# Designing an antibody Fv against an Xre/MbcA/ParS-like antitoxin domain

The target is an Acidobacteriota protein containing an antitoxin Xre/MbcA/ParS-like toxin-binding domain, and the sequence may cover just one domain. The site combines helical surfaces with the loops between them and the N-terminus.

Target sequence: MTSPAAVARLVPVIAHAVAVFGDEQKATHWLSTPLPLLDNRAPAELLVTDDGIELVERTLTRIEHNIPS

Starting Fv: VH: EVQLVESGGGLVQPGGSLRLSCAASGYTAALSQAHWVRQAPGKGLEWVGMIDLSNGDTRFNPNFKDRFTISADTSKNTAYLQMNSLRAEDTAVYYCATTLLFLPYLAYWGQGTLVTVSS VL: DIQMTQSPSSLSASVGDRVTITCKSSQSIYDSFDNQNYLAWYQQKPGKAPKLLIYWASSLKSGVPSRFSGSGSGTDFTLTISSLQPEDFATYYCQQYYSNPYTFGQGTKVEIK

Predicted starting complex, target first:
Amino acid sequence: MTSPAAVARLVPVIAHAVAVFGDEQKATHWLSTPLPLLDNRAPAELLVTDDGIELVERTLTRIEHNIPS
Amino acid sequence: EVQLVESGGGLVQPGGSLRLSCAASGYTAALSQAHWVRQAPGKGLEWVGMIDLSNGDTRFNPNFKDRFTISADTSKNTAYLQMNSLRAEDTAVYYCATTLLFLPYLAYWGQGTLVTVSS
Amino acid sequence: DIQMTQSPSSLSASVGDRVTITCKSSQSIYDSFDNQNYLAWYQQKPGKAPKLLIYWASSLKSGVPSRFSGSGSGTDFTLTISSLQPEDFATYYCQQYYSNPYTFGQGTKVEIK
């Protein structure tokens, strides 16, 4: 069901979420939860356009840089 | 930016068979399950069944389990509903609808295809 | 199977009215694992496919006007249209996606008075 180009863009976003939140369950929960900073949209809802994928990636990057070490 | 287009509807006699297709385009990598939902003229929505696009597992409304099967061809981005032993009460518009990864609600819907079962 | 019961089955209203539609599930569709209610609301106009309005009982799908809202938890859910517009005359369905088989309410037809 999936083209190579779409997989090439989607798989890294999902992997990034898992890396940021530390496990697949936490990443799945974040991806499925409407967030105020995304105008109450779930991140997974956005993964159907190039712009939506980019927005989710930028959001993950911001979270990653703000996680205490 | 996912589009679904059903095809294969038409007029068929009782006892006949028909295969419906649901072709997906756009960001199809984000799709998780393909579902079939029907609506008899003037009636509500009735869930027919679904296929999990990752592993091919299917689930059916018990009313249809013996007569209908669901399959998918991932290389063509297409799901199918095979309907056998058709009856007059199967006359309906048949919609395909898909879920997104991580979101189990029916996010995208096709325009529907009409199946008429009449002698 | 989880049965979904909507009320009313139809209603007549004028442009500008506040409209409330209820949906009751035969068992809880709330999951404490993710703290979500597995309920969607759809709008359907004659000859058209259903259009998703609300998911997780209260989350507005992007592009849907803010006059639509959803509330409730567990077994009792409400769709509210705060100020009915001409394009809102349609049939509305609730639907649970908590378990297979997915089930829909019987629908509520909203008609012009």

Numbering is sequential along each chain. Binder residues are marked VH or VL, and unmarked ones belong to the target. All structures and outcomes here are computed, and none is measured.

## VH loops and their VL neighbors

The first variant combines VH Y27L and VH L100Y. VH Y27, in CDR-H1, lies against target V48, T49, D50 and I53 and hydrogen-bonds to D50, while VH L100, in CDR-H3, touches V48. The pair is predicted to leave the binder's hold looser than at the start. The variant has no reliable pose, so its contacts are unknown. Losing the tyrosine or crowding V48 could each be responsible.

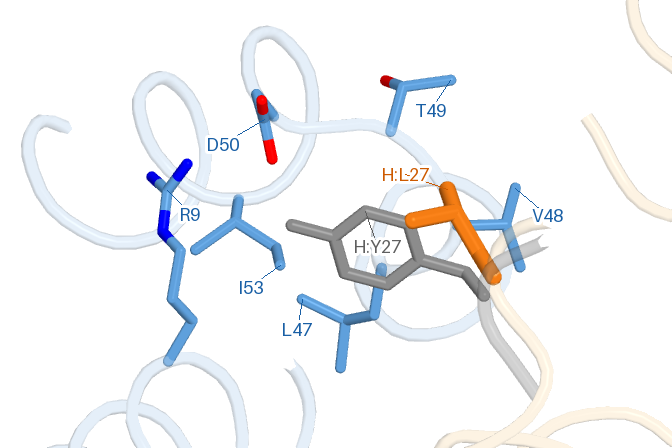
VH Y27L overlaid on the earlier pose near target V48, T49, D50 and I53, with the old side chain gray, the new one orange and target residues blue. Dashes in these pictures mark polar contacts in a single prediction; some don't hold up in repeat predictions, and the text doesn't count them.

The starting design next takes VH L53I and VH L103E. VH L53 contacts target M1, and VH L103 rests on S32, A44 and E45. Predicted affinity is sharply down, and the binding position is uncertain. A glutamate beside target E45 plausibly brings charge repulsion, though the isoleucine may contribute.

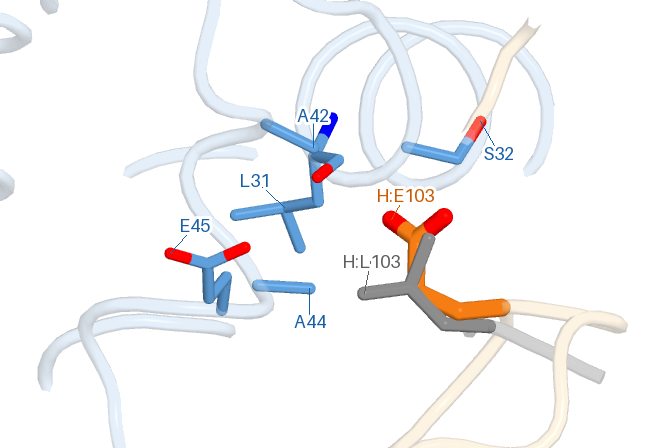
VH L103E with target S32, A44 and E45.

VH Y27F removes the hydroxyl from the tyrosine that bonds to target D50, and its partner VL K61Y replaces a lysine that grazes E45. With both, the modelled complex seems more loosely bound and has no dependable geometry. Each mutation takes a potential polar partner from an acidic residue, so either could explain the loss.

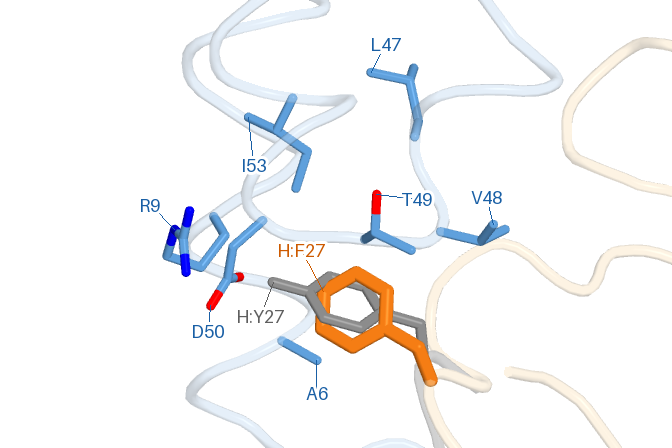
VH Y27F with target V48, T49, D50 and I53.

## VL along target H29 to E45

VL N35G and VL Q36R change adjacent CDR-L1 positions. The asparagine has no steady target contact, and the glutamine only brushes T33. This variant is predicted to bind more avidly than the start and becomes the best design so far, carrying both mutations forward.

VL R36 lies along target H29 and S32, hydrogen-bonds to their backbones, and also bonds to S32 and T33. Arginine's reach and multiple donors suit this polar stretch. VL G35 makes no steady contact but may help the loop bend, so the credit cannot be divided. VH L100 loses its contact with V48.

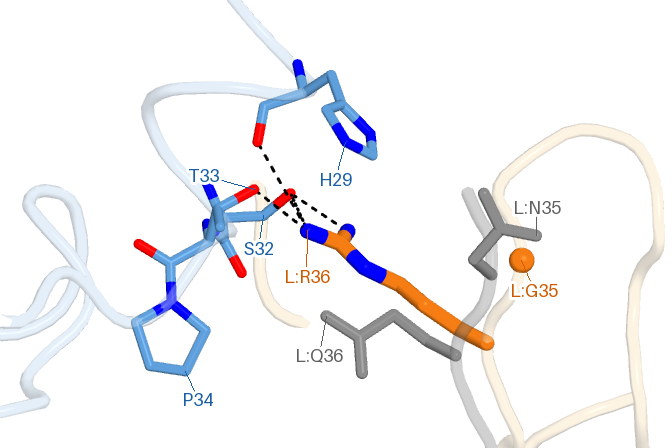
VL Q36R and VL N35G with target H29, S32, T33 and P34.

VL Y55L alters a framework tyrosine that rests on target P34 and hydrogen-bonds to E45. Computed binding is much weaker than for the best design so far. The leucine only skims E45 and keeps neither interaction. VH L100 and VH L101 gain contacts, but VH F102 leaves I14, VH L103 leaves E45, and VH E1 loses a backbone bond to V48. The position probably needs a side chain that can both cover P34 and donate a hydrogen bond to E45.

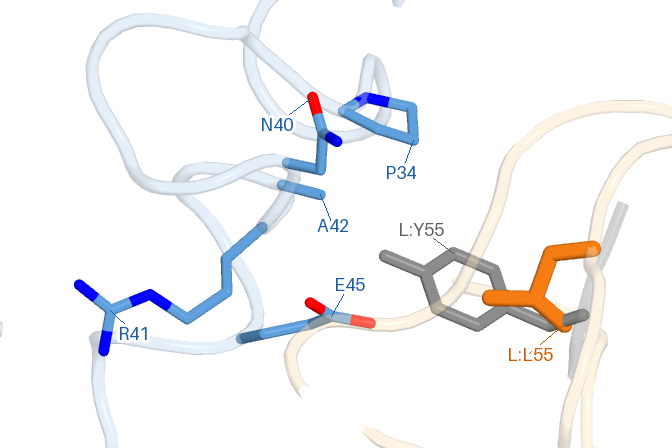
VL Y55L with target P34, N40 and E45.

VL R36K replaces the arginine bonded to target H29, S32 and T33, while VL K61Q replaces a lysine that now forms a salt bridge with E45. Predicted affinity falls steeply, and the pose is unresolved. Lysine keeps arginine's charge but may not reproduce its hydrogen bonds, and the loss of the salt bridge could also matter.

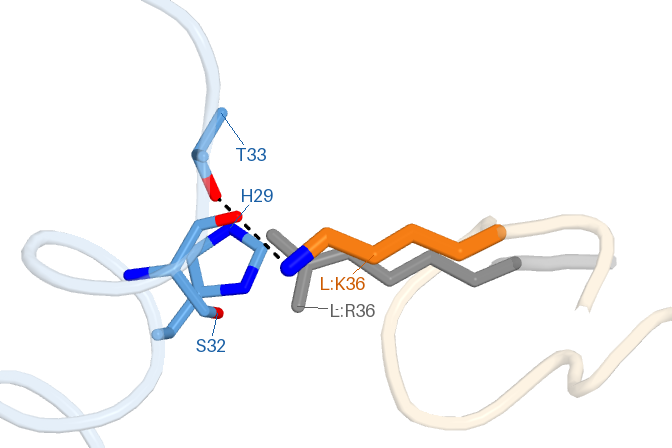
VL R36K with target H29, S32 and T33.

## CDR-H3 and nearby positions

VH L103T shortens the leucine on target S32, A44 and E45, and VL L60A trims a residue at the fringe of N40. Together they are predicted to loosen the hold greatly, leaving no trustworthy placement. Threonine may cover the patch poorly, although its effect is not isolated.

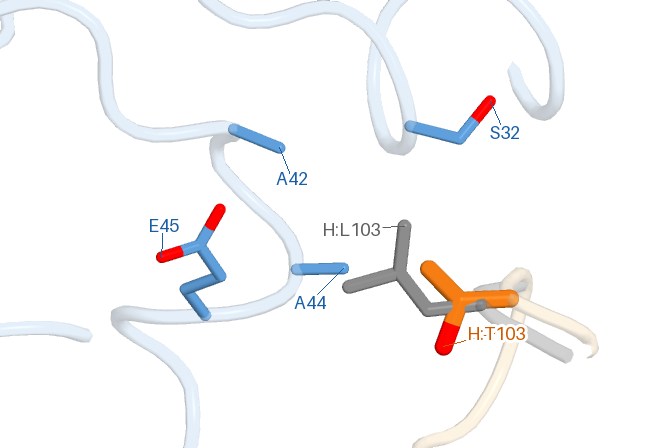
VH L103T with target S32, A44 and E45.

VH L31M and VH Y105R change residues that lightly touch target M1 and E45, respectively. Computed affinity is far lower, with no clear pose. Arginine near a glutamate looks attractive, but charge alone does not ensure a fit, and the earlier contacts do not explain this loss.

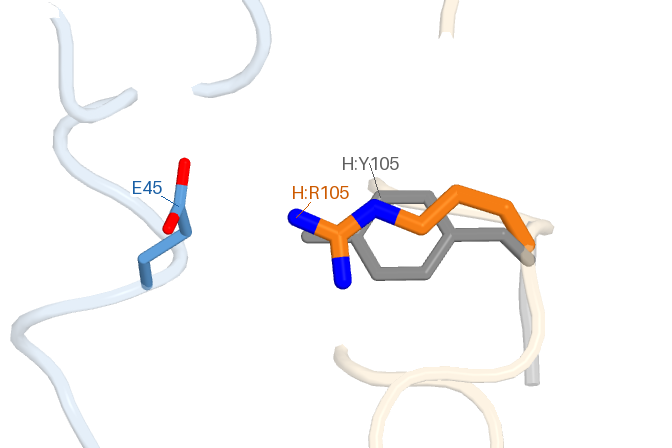
VH Y105R with target E45.

VH L103G, on its own, removes the side chain covering target S32, A44 and E45. The modelled complex seems far more loosely bound and cannot be placed reliably. This loss belongs to VH position 103 alone. Along with the glutamate and threonine variants, it suggests a need for nonpolar bulk, though glycine may also make the loop too flexible.

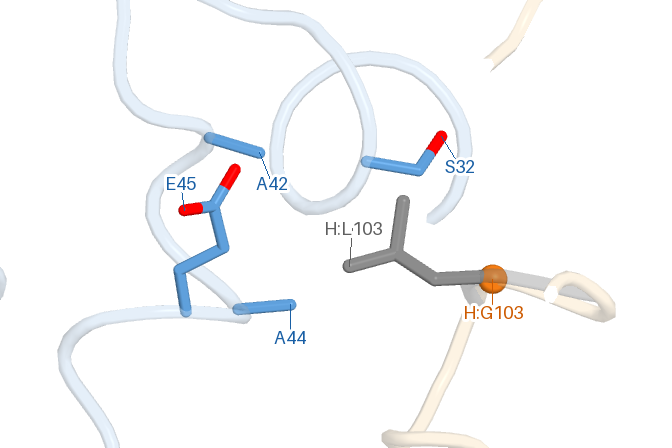
VH L103G with target S32, A44 and E45.

## CDR-H1 and CDR-H3 across the nonpolar surface

VH A29F enlarges an alanine that sits against target T2 and A6. The variant is expected to bind much less avidly than the best design so far, and its pose is uncertain. The likely reason is too little room for a ring beside the target's first helix.

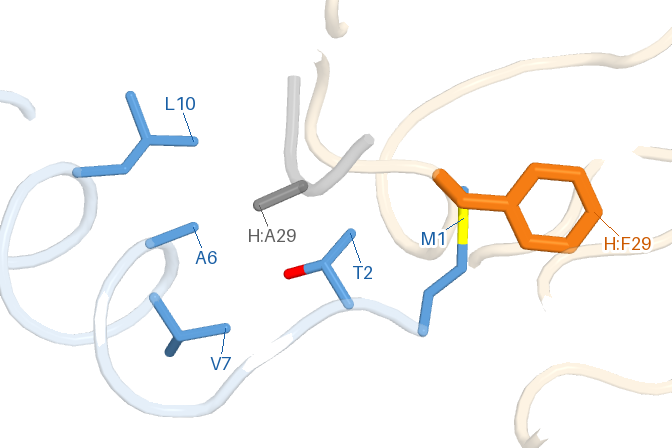
VH A29F overlaid on the earlier pose near target M1, T2, A6, V7 and L10.

VH Y27F returns, this time with VH Y108N. VH Y27 still contacts target V48, T49, D50 and I53, including the D50 hydrogen bond, while VH Y108 just reaches V48. Computed binding is much weaker, without a settled pose. Every replacement of VH Y27 tested accompanies a loss, but each has a partner mutation, so the hydroxyl's value is unproven.

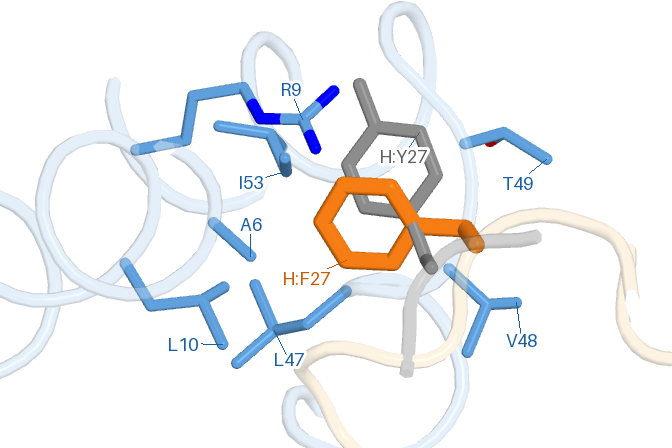
VH Y27F with target L47, V48, T49 and I53.

VH F102Y adds a hydroxyl to the ring nestled among target I14, T28, L31 and A44, and VH Y108M replaces the tyrosine at the edge of V48. Predicted affinity drops a long way, and no reliable arrangement emerges. The largely nonpolar pocket may lack space or a partner for the hydroxyl, though the methionine could share the blame.

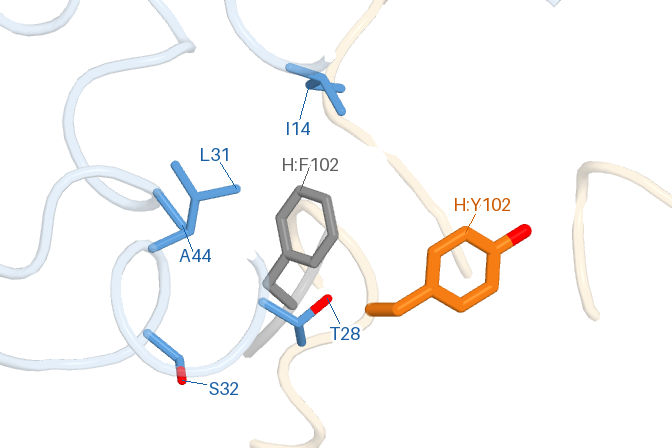
VH F102Y overlaid on the earlier pose near target I14, T28, L31 and A44.

VH F102D alone substitutes aspartate for that same ring among target I14, T28, L31 and A44. The predicted hold is far looser, with the pose undetermined. Aspartate would leave the pocket underfilled and bury a charge. Both variants at this position are consistent with a preference for a nonpolar ring.

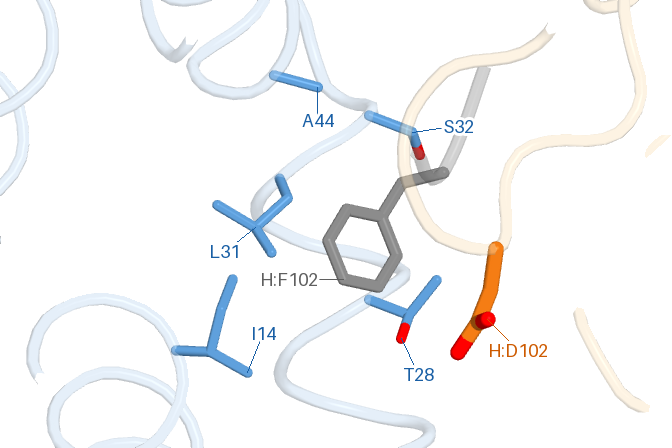
VH F102D with target I14, T28, L31 and A44.

VH L31V and VH L101Y alter leucines with marginal contacts, the first to target M1 and the second to L10, I14 and A44. Predicted affinity is sharply down, and the placement is doubtful. The tyrosine may crowd the surface, or the valine may disturb CDR-H1. Such faint contacts cannot settle the question.

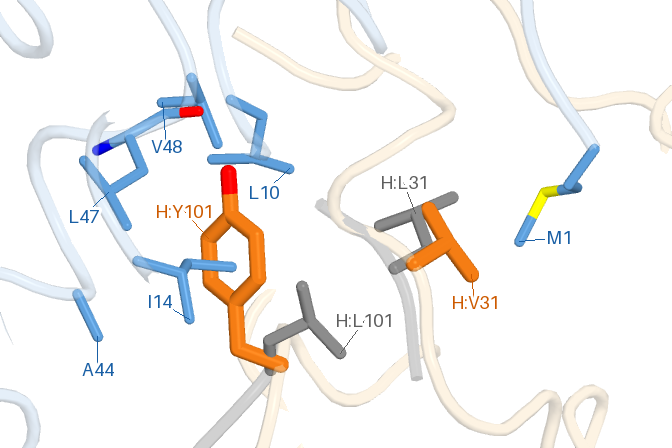
VH L101Y and VH L31V overlaid on the earlier pose near target M1, L10, I14 and A44.

VH A29I enlarges the alanine against target T2 and A6, while VH Y108A removes the ring that grazes V48. The modelled complex seems much more loosely bound and lacks a credible pose. Crowding at VH position 29 would fit the phenylalanine result too. However, every variant replacing VH Y108 also fares badly, so that tyrosine may support the loop.

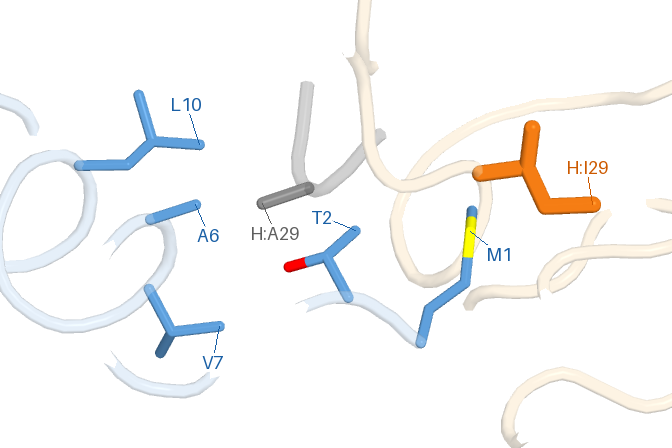
VH A29I overlaid on the earlier pose near target M1, T2, A6, V7 and L10.

## Around target E45 and H29

VL Y55R replaces the tyrosine that rests on target P34 and hydrogen-bonds to E45. The variant is predicted to bind more avidly and becomes the best design so far.

VL R55 keeps the P34 contact, forms a salt bridge with E45 and hydrogen-bonds to the N40 backbone. Like tyrosine, and unlike leucine, it offers both reach and a polar tip, and its charge probably adds to the fit. VH Y105 gains a hydrogen bond to E45, VL S59 meets P34, and VH L100 regains V48. In exchange, VL K61 loses its salt bridge, VL R36 its bond to the S32 backbone, and VH L53 its M1 contact.

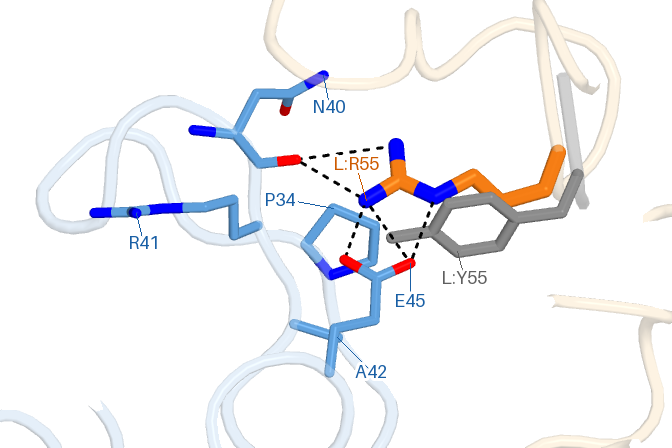
VL Y55R with target P34, N40 and E45.

VH A107L and VL D34N are added to that design. The alanine has no steady target contact, and the aspartate only brushes H29. Computed binding is tighter, and both mutations are kept. VH L107 just reaches E45, while VL N34 still touches H29 lightly. These contacts do not explain the gain, which might come from loop support or the removal of a negative charge.

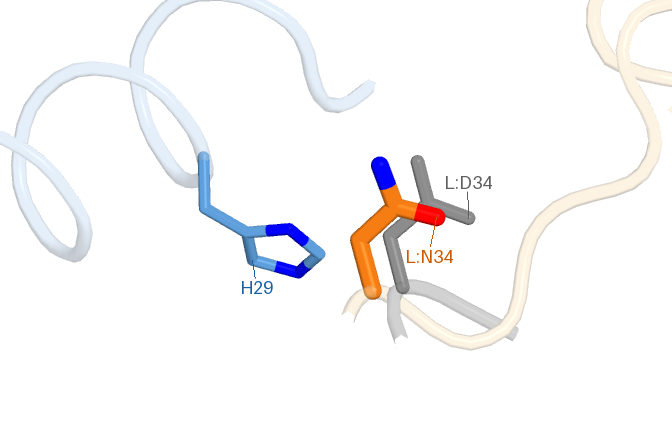
VL D34N with target H29.

## The assembled interface

The best design overall carries VH A107L and VL D34N, N35G, Q36R and Y55R. It is predicted to bind far better than the start, with a confidently modelled interface.

Final Fv: VH: EVQLVESGGGLVQPGGSLRLSCAASGYTAALSQAHWVRQAPGKGLEWVGMIDLSNGDTRFNPNFKDRFTISADTSKNTAYLQMNSLRAEDTAVYYCATTLLFLPYLLYWGQGTLVTVSS VL: DIQMTQSPSSLSASVGDRVTITCKSSQSIYDSFNGRNYLAWYQQKPGKAPKLLIRWASSLKSGVPSRFSGSGSGTDFTLTISSLQPEDFATYYCQQYYSNPYTFGQGTKVEIK

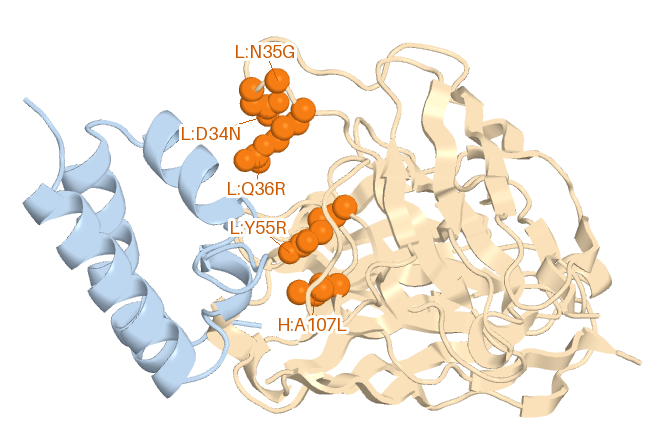
The final complex, with the target pale blue, the binder pale orange and side chains that differ from the start as orange spheres.

The predictions favor a nonpolar CDR-H3 core, with VH F102 among target I14, T28, L31 and A44, and VH L103 over S32, A44 and E45. They favor a small residue at VH 29, against A6, and keeping VH Y27. In the final model that tyrosine lies against L10, L47, V48 and I53 without its D50 bond, so its ring may matter most.

On the polar side, they favor long hydrogen-bond donors: VL R36 for target H29, S32 and T33, and VL R55 for P34, N40 and E45. VL W56 and VH Y105 add bonds to the S32 backbone and E45, respectively.

The clearest things to avoid are bulk at VH 29, an acid at VH 102, loss of the side chain at VH 103, and a short nonpolar residue at VL 55. Lightly contacting positions such as VH 31, 101 and 108 also deserve caution, although the evidence there comes only from paired mutations.